Designing a minibinder against a Rhodococcus HIT domain-containing protein

How does a small helical protein grip a site made largely of loops, where acidic side chains and histidines sit among scattered hydrophobic groups? Covering hydrophobic surface pays, but each polar group taken out of water needs a new partner. That is the problem posed by this target, a HIT domain-containing protein from Rhodococcus.

Target sequence: MNETCLLCAEVTGKIELPGGLLAVSNSVVAFHLPEQSIDGRVLRGHSMVSPIRHTPNFGTLTDVEAAKVGQTVTAVSRTLTRLGAESVYVAAIGHSHPHLHVHVIPRWPGVDASVEWFAVRDEPGPHRVDRLGAESFAAEMKRLMLA

Starting binder, 77 residues: SLNDGFFSEEEKKDIEAVRKFARENPKLIRKLRKPDGKAVFDSLPPDEKEKVKEFIEIAKKHKKYFHGADDNLFKLV

A model of the two together, with the target as the first chain:
Amino acid sequence: MNETCLLCAEVTGKIELPGGLLAVSNSVVAFHLPEQSIDGRVLRGHSMVSPIRHTPNFGTLTDVEAAKVGQTVTAVSRTLTRLGAESVYVAAIGHSHPHLHVHVIPRWPGVDASVEWFAVRDEPGPHRVDRLGAESFAAEMKRLMLA
Amino acid sequence: SLNDGFFSEEEKKDIEAVRKFARENPKLIRKLRKPDGKAVFDSLPPDEKEKVKEFIEIAKKHKKYFHGADDNLFKLV
Repeated sequence: MNETCLLCAEVTGKIELPGGLLAVSNSVVAFHLPEQSIDGRVLRGHSMVSPIRHTPNFGTLTDVEAAKVGQTVTAVSRTLTRLGAESVYVAAIGHSHPHLHVHVIPRWPGVDASVEWFAVRDEPGPHRVDRLGAESFAAEMKRLMLA
Repeated sequence: SLNDGFFSEEEKKDIEAVRKFARENPKLIRKLRKPDGKAVFDSLPPDEKEKVKEFIEIAKKHKKYFHGADDNLFKLV
């Protein structure tokens, strides 16, 4: 547990997340990203999968953690696909945050084909939602993941 | 949320000031967030450029809150 780490705060519930946690196990959680950008919005469905333990990257996961990360990423990806995502991107790229977090990023219908995969997070339009929109969408995701 | 107790009162004030500036300047922020935002920034009148620089510097100070979607803004200064 690292008191200054945002990911530690998110995975332990010190920060209130839209809709709570999407998935919880003993070692790994999934959650919808909060609207923590300058415009106060977030791409609906943009999710994070993270070990609960403060550990920096895939090379430091236990085998049990690694398997559970894979299963959890798959479950989130499947859920986003069922909700209509045309593509689901998976990336672990936040090296400035030394707590492993795996982005799971939907490309929704109607996003121009020229918008690069990572830029879909920033694309202005109806898919960038405020807190209430994120909570609503996270609740729908959670419902499908539990079914 | 900002009310979770994770962020200090000083951090909350800075974060809200950044969000206020963005709400008051939505078209400018959209232009600055694009990959060609450097050209827009460089073309601003000097007083406006300084205000934008200050806004971005405060936002960068709190990167643990403003992560992911604002990278192009942070590159401007």

Every structure and outcome here is a computed prediction, with no laboratory measurement behind it. Changes are always in the binder, and each variant is built on and compared with the running best, initially the starting design.

1. Q: Binder Phe6 rests against target Thr4, Cys5, Leu6, Ala9 and Ile15, Arg19 hydrogen-bonds to the target's Glu35 backbone, and loop residue Ala69 makes only glancing contact. Is the F6V/R19G/A69T variant a stronger binder? A: No, it's predicted to be weaker, and the starting design stays. The variant has no reliable placement on the target, so new contacts can't be read. Losing an aromatic ring and putting flexible glycine into helix 1 are both plausible costs.

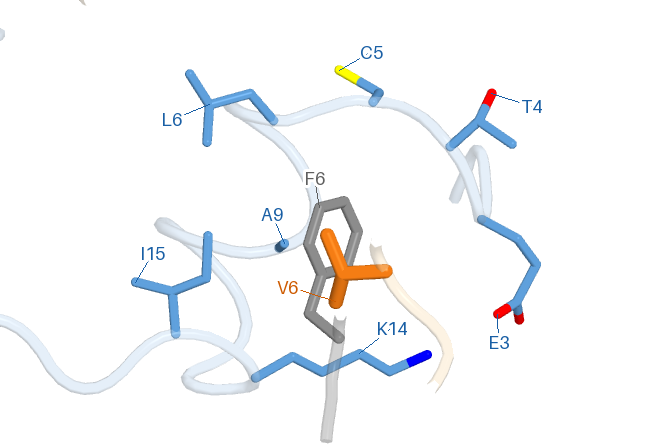
F6V beside target Leu6, Ala9 and Ile15, with the old side chain gray, the new one orange and target residues blue. The close-ups each come from a single predicted structure, whose polar contacts are dashed; the text follows the consensus of the predictions, so the two can differ.

2. Q: Arg19 bonds to the target's Glu35 backbone, loop residue His67 touches target Leu6, and Ala69 grazes target Ser37 and Arg121. Does R19G/H67E/A69L do anything to binding at all? A: Yes, it greatly weakens predicted binding, so it is set aside. No trustworthy bound arrangement emerges. R19G appears in both variants so far, but never alone, so it can't be singled out.

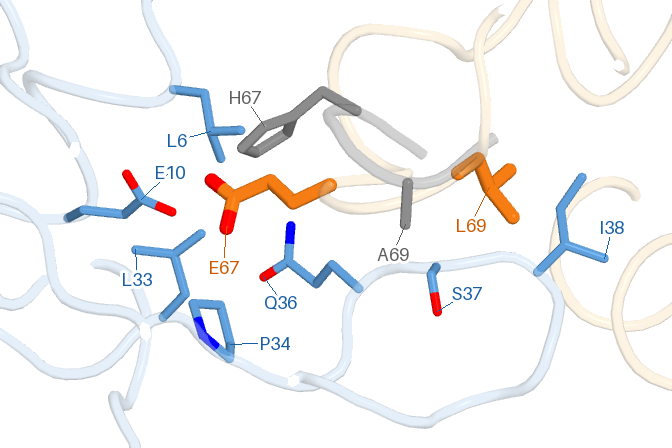
H67E and A69L overlaid on the earlier design's pose, near target Leu6, Glu10 and Ser37.

3. Q: Ala22 in helix 1 sits against target Ile38, while Ala69 lies at the edge of target Arg121, Asp122 and Arg128. Would you keep the A22M/A69R variant or drop it? A: Drop it; modelled binding suffers badly. The complex is too uncertain to show why, though two long side chains may simply not fit where alanines do.

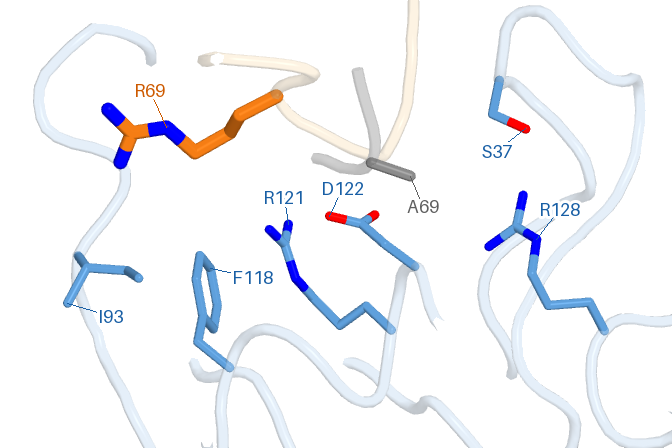
A69R overlaid on the earlier design's pose, near target Arg121, Asp122 and Arg128.

4. Q: Lys64 in helix 4 skims target Thr4, Leu6 and His97, and Gly68 in the following loop makes a backbone hydrogen bond to target Arg121. Does K64H/G68E disrupt the binder's association with the target? A: No, predicted association is strongly promoted, and this becomes the running best. Glu68 lies against target Ile93 and hydrogen-bonds to His101 and His103, while binder His64 stays peripheral. Elsewhere, Phe7 gains contact with target Ile15, and Arg33 loses its salt bridge to target Asp39. The changes come together, but the contacts point to Glu68, whose carboxylate is well suited to accepting hydrogen bonds from two histidines.

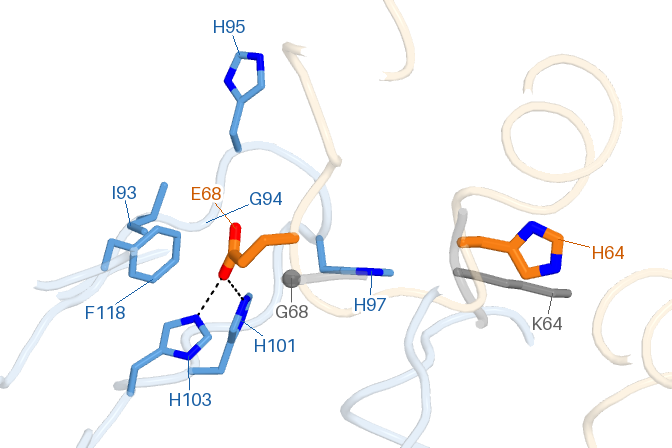
G68E and K64H with target Ile93, His97, His101 and His103.

5. Q: Ile29 in helix 2 just reaches target Ile38, and Phe55 in helix 4 presses against it. For the I29A/F55V variant, which way does binding to the target move? A: Downward: computed binding deteriorates sharply, and the running best stands. Ala29 remains marginal, and Val55 has no lasting target contact. Shrinking both probably loosens the hydrophobic pocket that receives target Ile38, and perhaps the binder's own core.

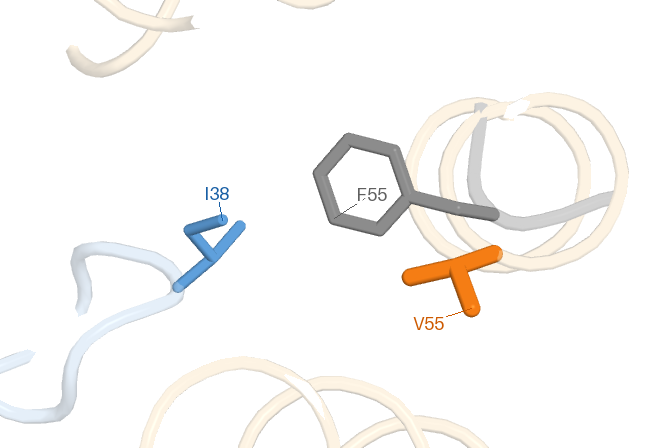
F55V beside target Ile38.

6. Q: Phe21 in helix 1 has no consistent target contact, while loop residue Phe66 covers target Gln36, Ser37 and Ile38 and bonds through its backbone to His97. Is the F21Y/F66Y variant a stronger binder? A: Yes, it's predicted to be stronger, and both changes carry forward. Tyr66 keeps the same partners, Tyr21 stays off the interface, and binder Arg23 gains a hydrogen bond to the target's Asp39 backbone. The added hydroxyls may subtly adjust the fit, but neither tyrosine's own contacts explain the gain.

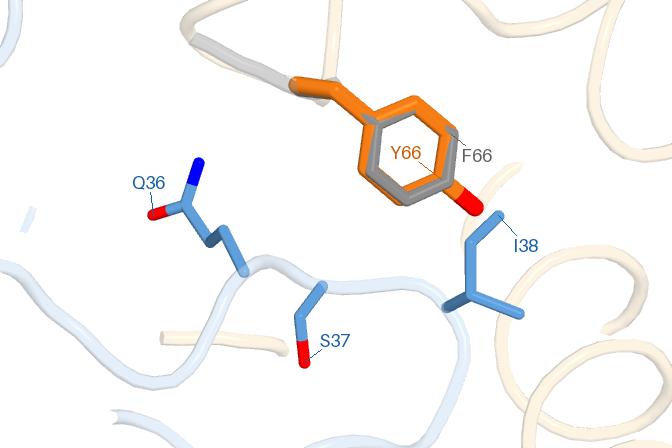
F66Y with target Gln36, Ser37 and Ile38.

7. Q: Arg30 in helix 2 forms a salt bridge with target Glu123, and Tyr65 in helix 4 holds target Gln36. Binder His67 now nestles among target Leu6, Leu33, Pro34, Gln36 and Met48 and hydrogen-bonds to Glu10. Does R30M/Y65F/H67N do anything to binding at all? A: Yes, it weakens it greatly in the prediction, and nothing carries forward. Phe65 preserves its contacts, Met30 loses the salt bridge, and Asn67 makes only a backbone bond to target Gln36. Vacating the histidine's pocket is probably a major cost.

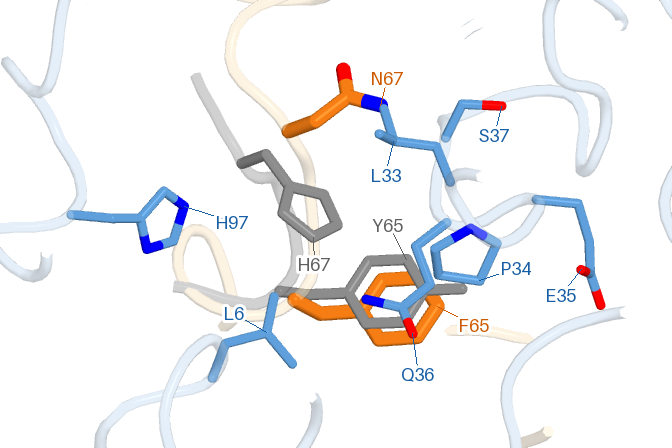
H67N and Y65F with target Leu6, Leu33, Pro34 and Gln36.

8. Q: Glu54 in helix 4 has no regular target partner, His67 fills the pocket by target Glu10, and Glu68 bridges target His101 and His103. Would you keep the E54K/H67G/E68G variant or drop it? A: Drop it; predicted binding suffers heavily. Lys54 and Gly67 make no persistent contact, and Gly68 only brushes target Arg121. The likely cause is the removal of two anchoring side chains, perhaps compounded by a floppier loop.

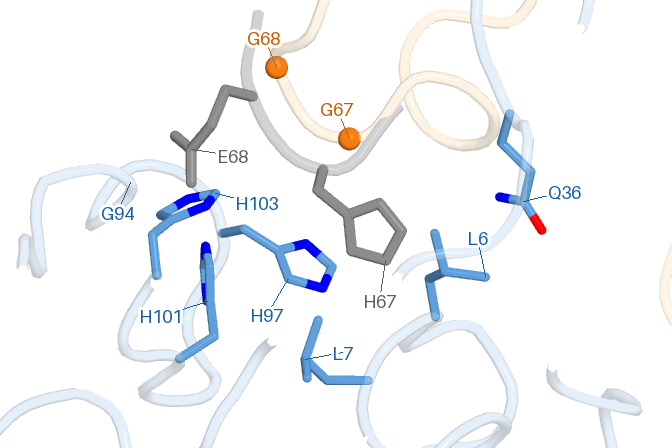
H67G and E68G with target Leu6, Gln36, His101 and His103.

9. Q: Phe6, in the binder's opening loop, lies on the target patch around Leu6, Ala9 and Ile15. Ile29 grazes target Ile38, and Lys51 in helix 4 is off the interface. Does F6Y/I29V/K51P disrupt the binder's association with the target? A: No, modelled association is promoted, giving a new running best. Tyr6 now rests on target Ala9, Lys14 and Ile15, and binder Ser1 gains a backbone-to-backbone hydrogen bond with target Glu16. Val29 and Pro51 add no contacts. A better-seated opening loop is a reasonable guess, though no change is isolated.

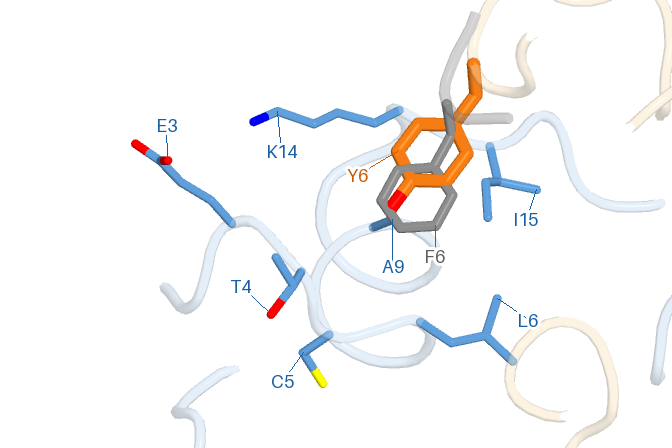
F6Y with target Leu6, Ala9, Lys14 and Ile15.

10. Q: Asp4 in the opening loop hydrogen-bonds to the target's Glu16 backbone, and Glu68 reaches target Ile93, His101 and His103. For the D4S/E68D variant, which way does binding move? A: Downward: predicted binding deteriorates, so the running best holds. Asp68 bonds only to target His103, while Ser4 and Ser1 both lack their positions' earlier bonds to target Glu16. Aspartate keeps the charge but is one carbon shorter, so reach may matter, alongside the loosened opening loop.

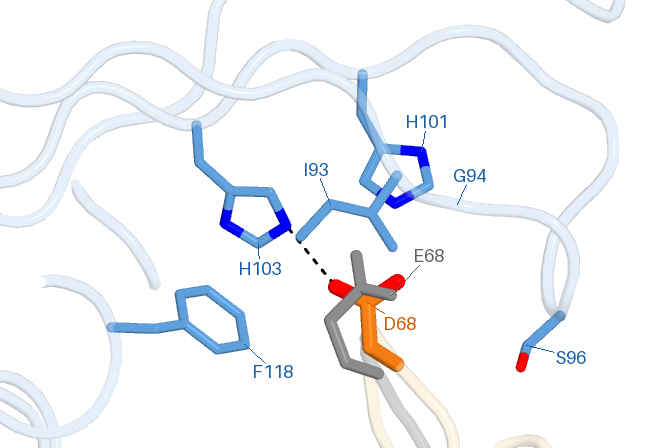
E68D with target Ile93, His101 and His103.

11. Q: Arg30 leans on target Pro124, and Glu68 bonds to the target's histidine pair. Is the R30V/E68Q variant a stronger binder? A: No, it's predicted to be much weaker and is discarded. Val30 scarcely reaches target Pro124, Gln68 leaves the histidines for target Arg121, and Ala69 loses a backbone bond to target Ser96. Glutamine has glutamate's length without its charge, suggesting that the carboxylate matters, although R30V may contribute.

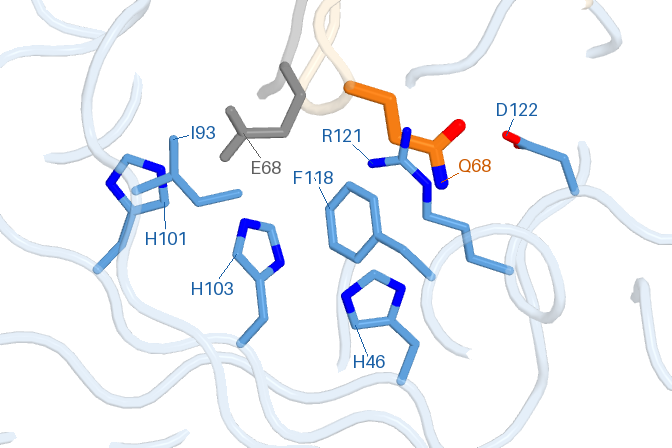
E68Q with target Ile93, His101, His103 and Arg121.

12. Q: Ala22 fits against target Ile38 and Asp39, and Ala59 in helix 4 lightly touches the same isoleucine. Does A22L/A59F do anything to binding at all? A: Yes, it severely weakens computed binding, and neither change is kept. There is no dependable complex to inspect. Both larger residues border the pocket for target Ile38, so they may occupy space it needs.

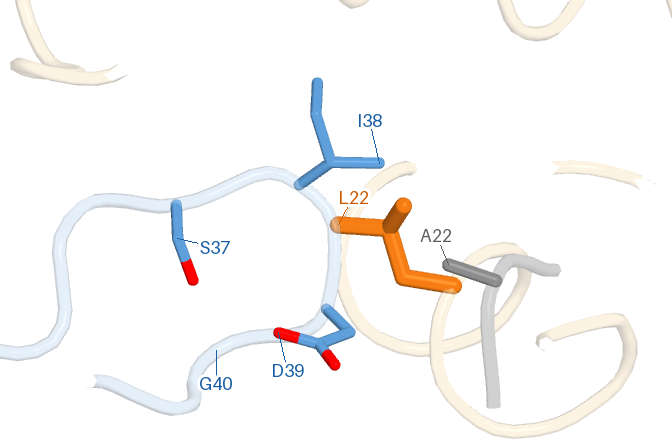
A22L overlaid on the earlier design's pose, near target Ile38 and Asp39.

13. Q: His64 skirts target Leu6, Ser96 and His97, while Glu68 engages target His101 and His103. Would you keep the H64I/E68G variant or drop it? A: Drop it; binding is expected to suffer greatly. The binder's position becomes uncertain. Glycine has no side chain to offer the histidines, making E68G the likelier culprit, though H64I isn't cleared.

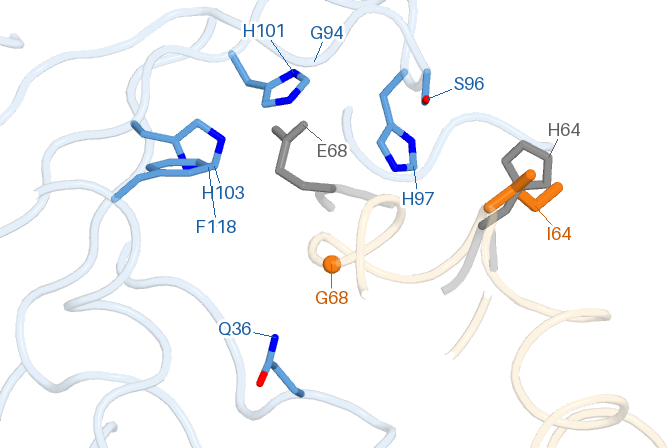
E68G and H64I with target Ser96, His97, His101 and His103.

14. Q: Ser1 pairs with the target's Glu16 backbone, Arg19 spans target Glu35, Asp39 and Gly40, and Tyr65 rests on target Gln36. Does S1Q/R19S/Y65L disrupt the binder's association with the target? A: Yes, predicted association is badly disrupted, and the running best remains. Ser19 hardly reaches the target, and Leu65 keeps only its backbone bond to target Gln36. Gln1 switches to target Glu35 as binder Asp4 and Phe7 lose their contacts. Taking a long, positive side chain away from an acidic loop plausibly adds to those losses.

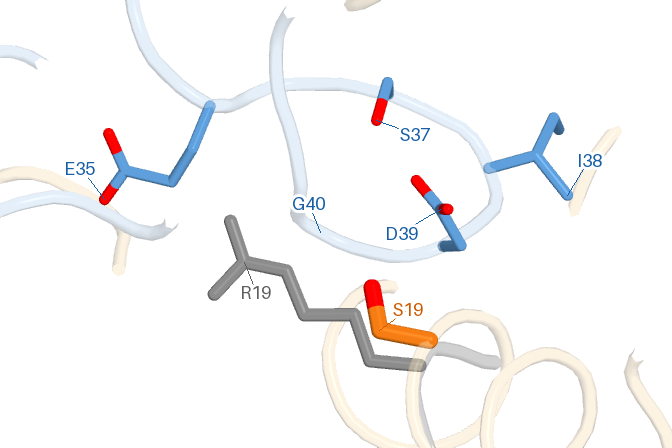
R19S with target Glu35, Asp39 and Gly40.

15. Q: Phe7 in the opening loop touches target Ile15, and Leu73 in helix 5 meets target Ile38. For the F7V/L73F variant, which way does binding move? A: Downward: modelled binding deteriorates, and the variant is dropped. Phe73 still meets target Ile38, but Val7 loses its hold, and Ser1 and Asp4 release target Glu16. New contacts, including binder Tyr6 with target Leu6, apparently don't make up for the displaced loop.

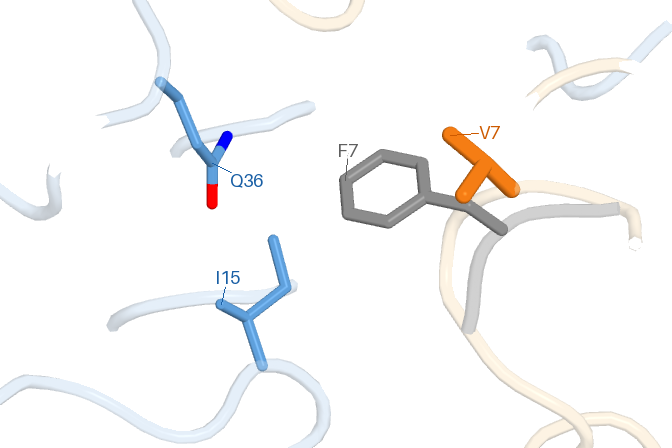
F7V with target Ile15 and Gln36.

16. Q: Arg33 in helix 2 forms a salt bridge with target Asp122, and loop residue Asp70 just brushes target Ile38. Is the R33I/D70Y variant a stronger binder? A: No, it's predicted to be weaker and isn't kept. Tyr70 gains packing against target Ser37 and Ile38 and a hydrogen bond to the latter's backbone. However, the salt bridge disappears, and Glu68 loses target Ile93 and His101. The new contacts seem to be worth less than those given up.

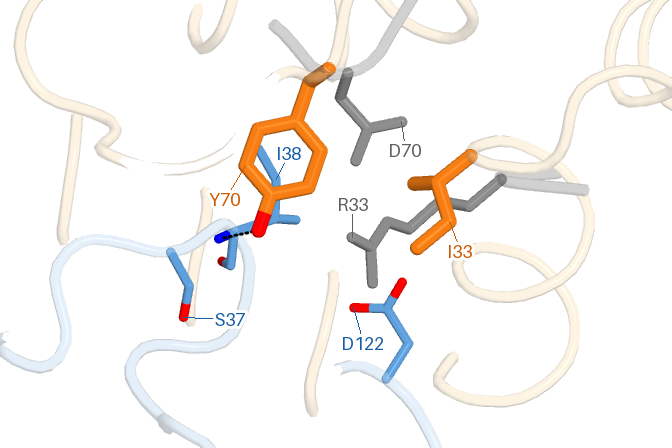
D70Y and R33I with target Ser37, Ile38 and Asp122.

17. Q: Ser1 bonds to the target's Glu16 backbone, and Ala22 sits against target Ile38 and Asp39. Does S1E/A22Y do anything to binding at all? A: Yes, it sharply weakens predicted binding, leaving the running best in place. Glu1 loses the backbone bond and only skims target Glu35 and Arg131. Tyr22 keeps alanine's partners, but Arg19 comes off target Asp39 and Leu73 off target Ile38, as though the large ring were propping the surfaces apart.

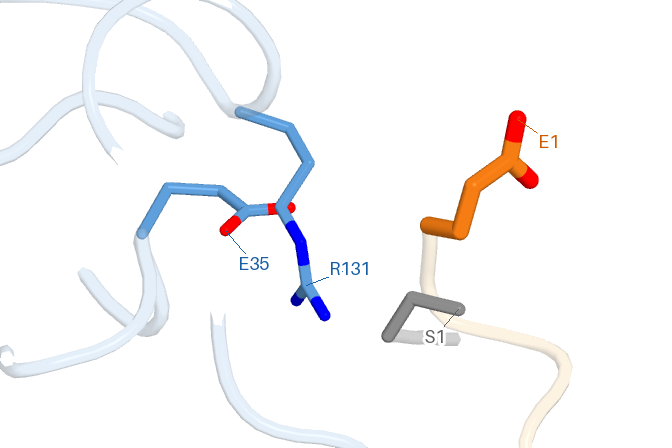
S1E with target Glu35 and Arg131.

18. Q: Arg33 pairs with target Asp122, Ala59 borders target Ile38, and Glu68 holds the target's histidine pair. Would you keep the R33E/A59D/E68Q variant or drop it? A: Drop it; computed binding suffers severely. Without a reliable arrangement, only chemistry suggests reasons: Glu33 could repel target Asp122, Asp59 puts charge beside a hydrophobic pocket, and Gln68 lacks the carboxylate.

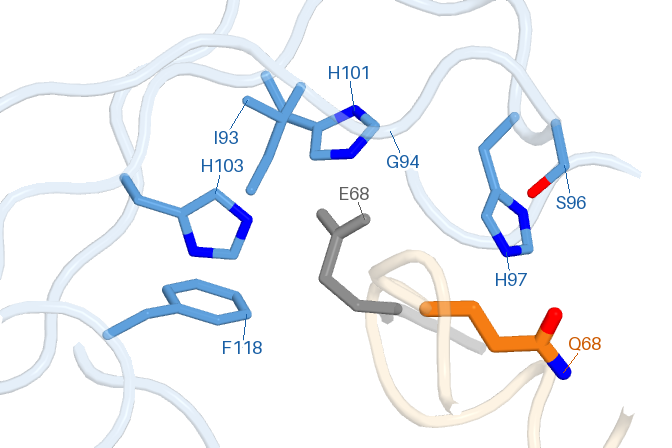
E68Q with target Ile93, His101, His103 and Phe118.

19. Q: Ser1 makes its backbone bond with target Glu16, and Tyr66 lies across target Gln36, Ser37 and Ile38. Does S1Y/Y66N disrupt the binder's association with the target? A: Yes, predicted association is heavily disrupted, and the running best is retained. No convincing placement is found. Small, polar asparagine probably can't replace the ring's broad packing surface, though Tyr1 may also interfere.

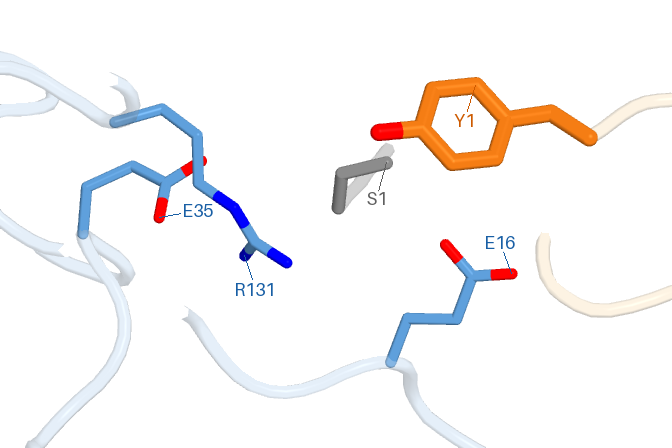
S1Y overlaid on the earlier design's pose, near target Glu16, Glu35 and Arg131.

The best design overall is variant 9, which carries K64H, G68E, F21Y, F66Y, F6Y, I29V and K51P. It is predicted to bind far better than the start, with a confidently modelled interface.

Final sequence: SLNDGYFSEEEKKDIEAVRKYARENPKLVRKLRKPDGKAVFDSLPPDEKEPVKEFIEIAKKHKHYYHEADDNLFKLV

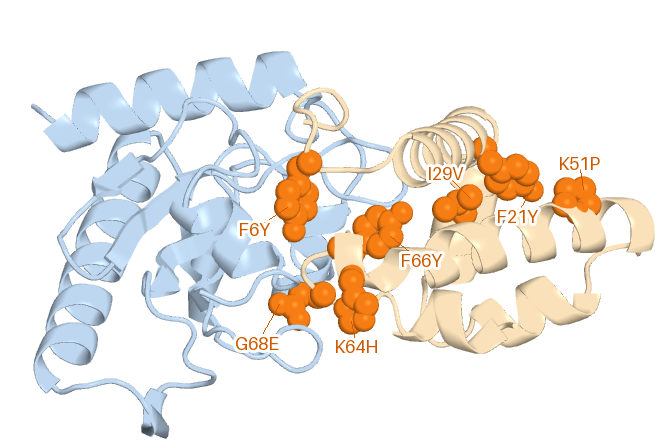
The whole final complex, with the target pale blue, the binder pale orange and side chains that differ from the start as orange spheres.

So what does this target want? The predictions favor a binder loop presenting an aromatic ring at position 66, histidine at 67 and glutamate at 68. The ring covers target Gln36 to Ile38, the histidine fills the pocket beside target Glu10, and the glutamate reaches target His101 and His103. Both length and charge appear to count at 68, since variants with aspartate, glutamine or glycine all fare worse.

They also favor a hydrophobic pocket around target Ile38, built from binder Val18, Ala22, Phe55, Tyr66 and Leu73. Around it, Arg19 and Arg23 meet the target's acidic loop, and Arg33 pairs with target Asp122. In the opening loop, aromatic residues at 6 and 7 cover target Ile15, while Ser1 and Asp4 bond to the target's Glu16 backbone.

Because every variant combines changes, these preferences remain inferences. On that basis, the predictions argue against enlarging the binder's alanines at 22, 59 and 69, shrinking its interface rings, removing its interface arginines, or adding contacts at the expense of Glu68's hold on the two target histidines.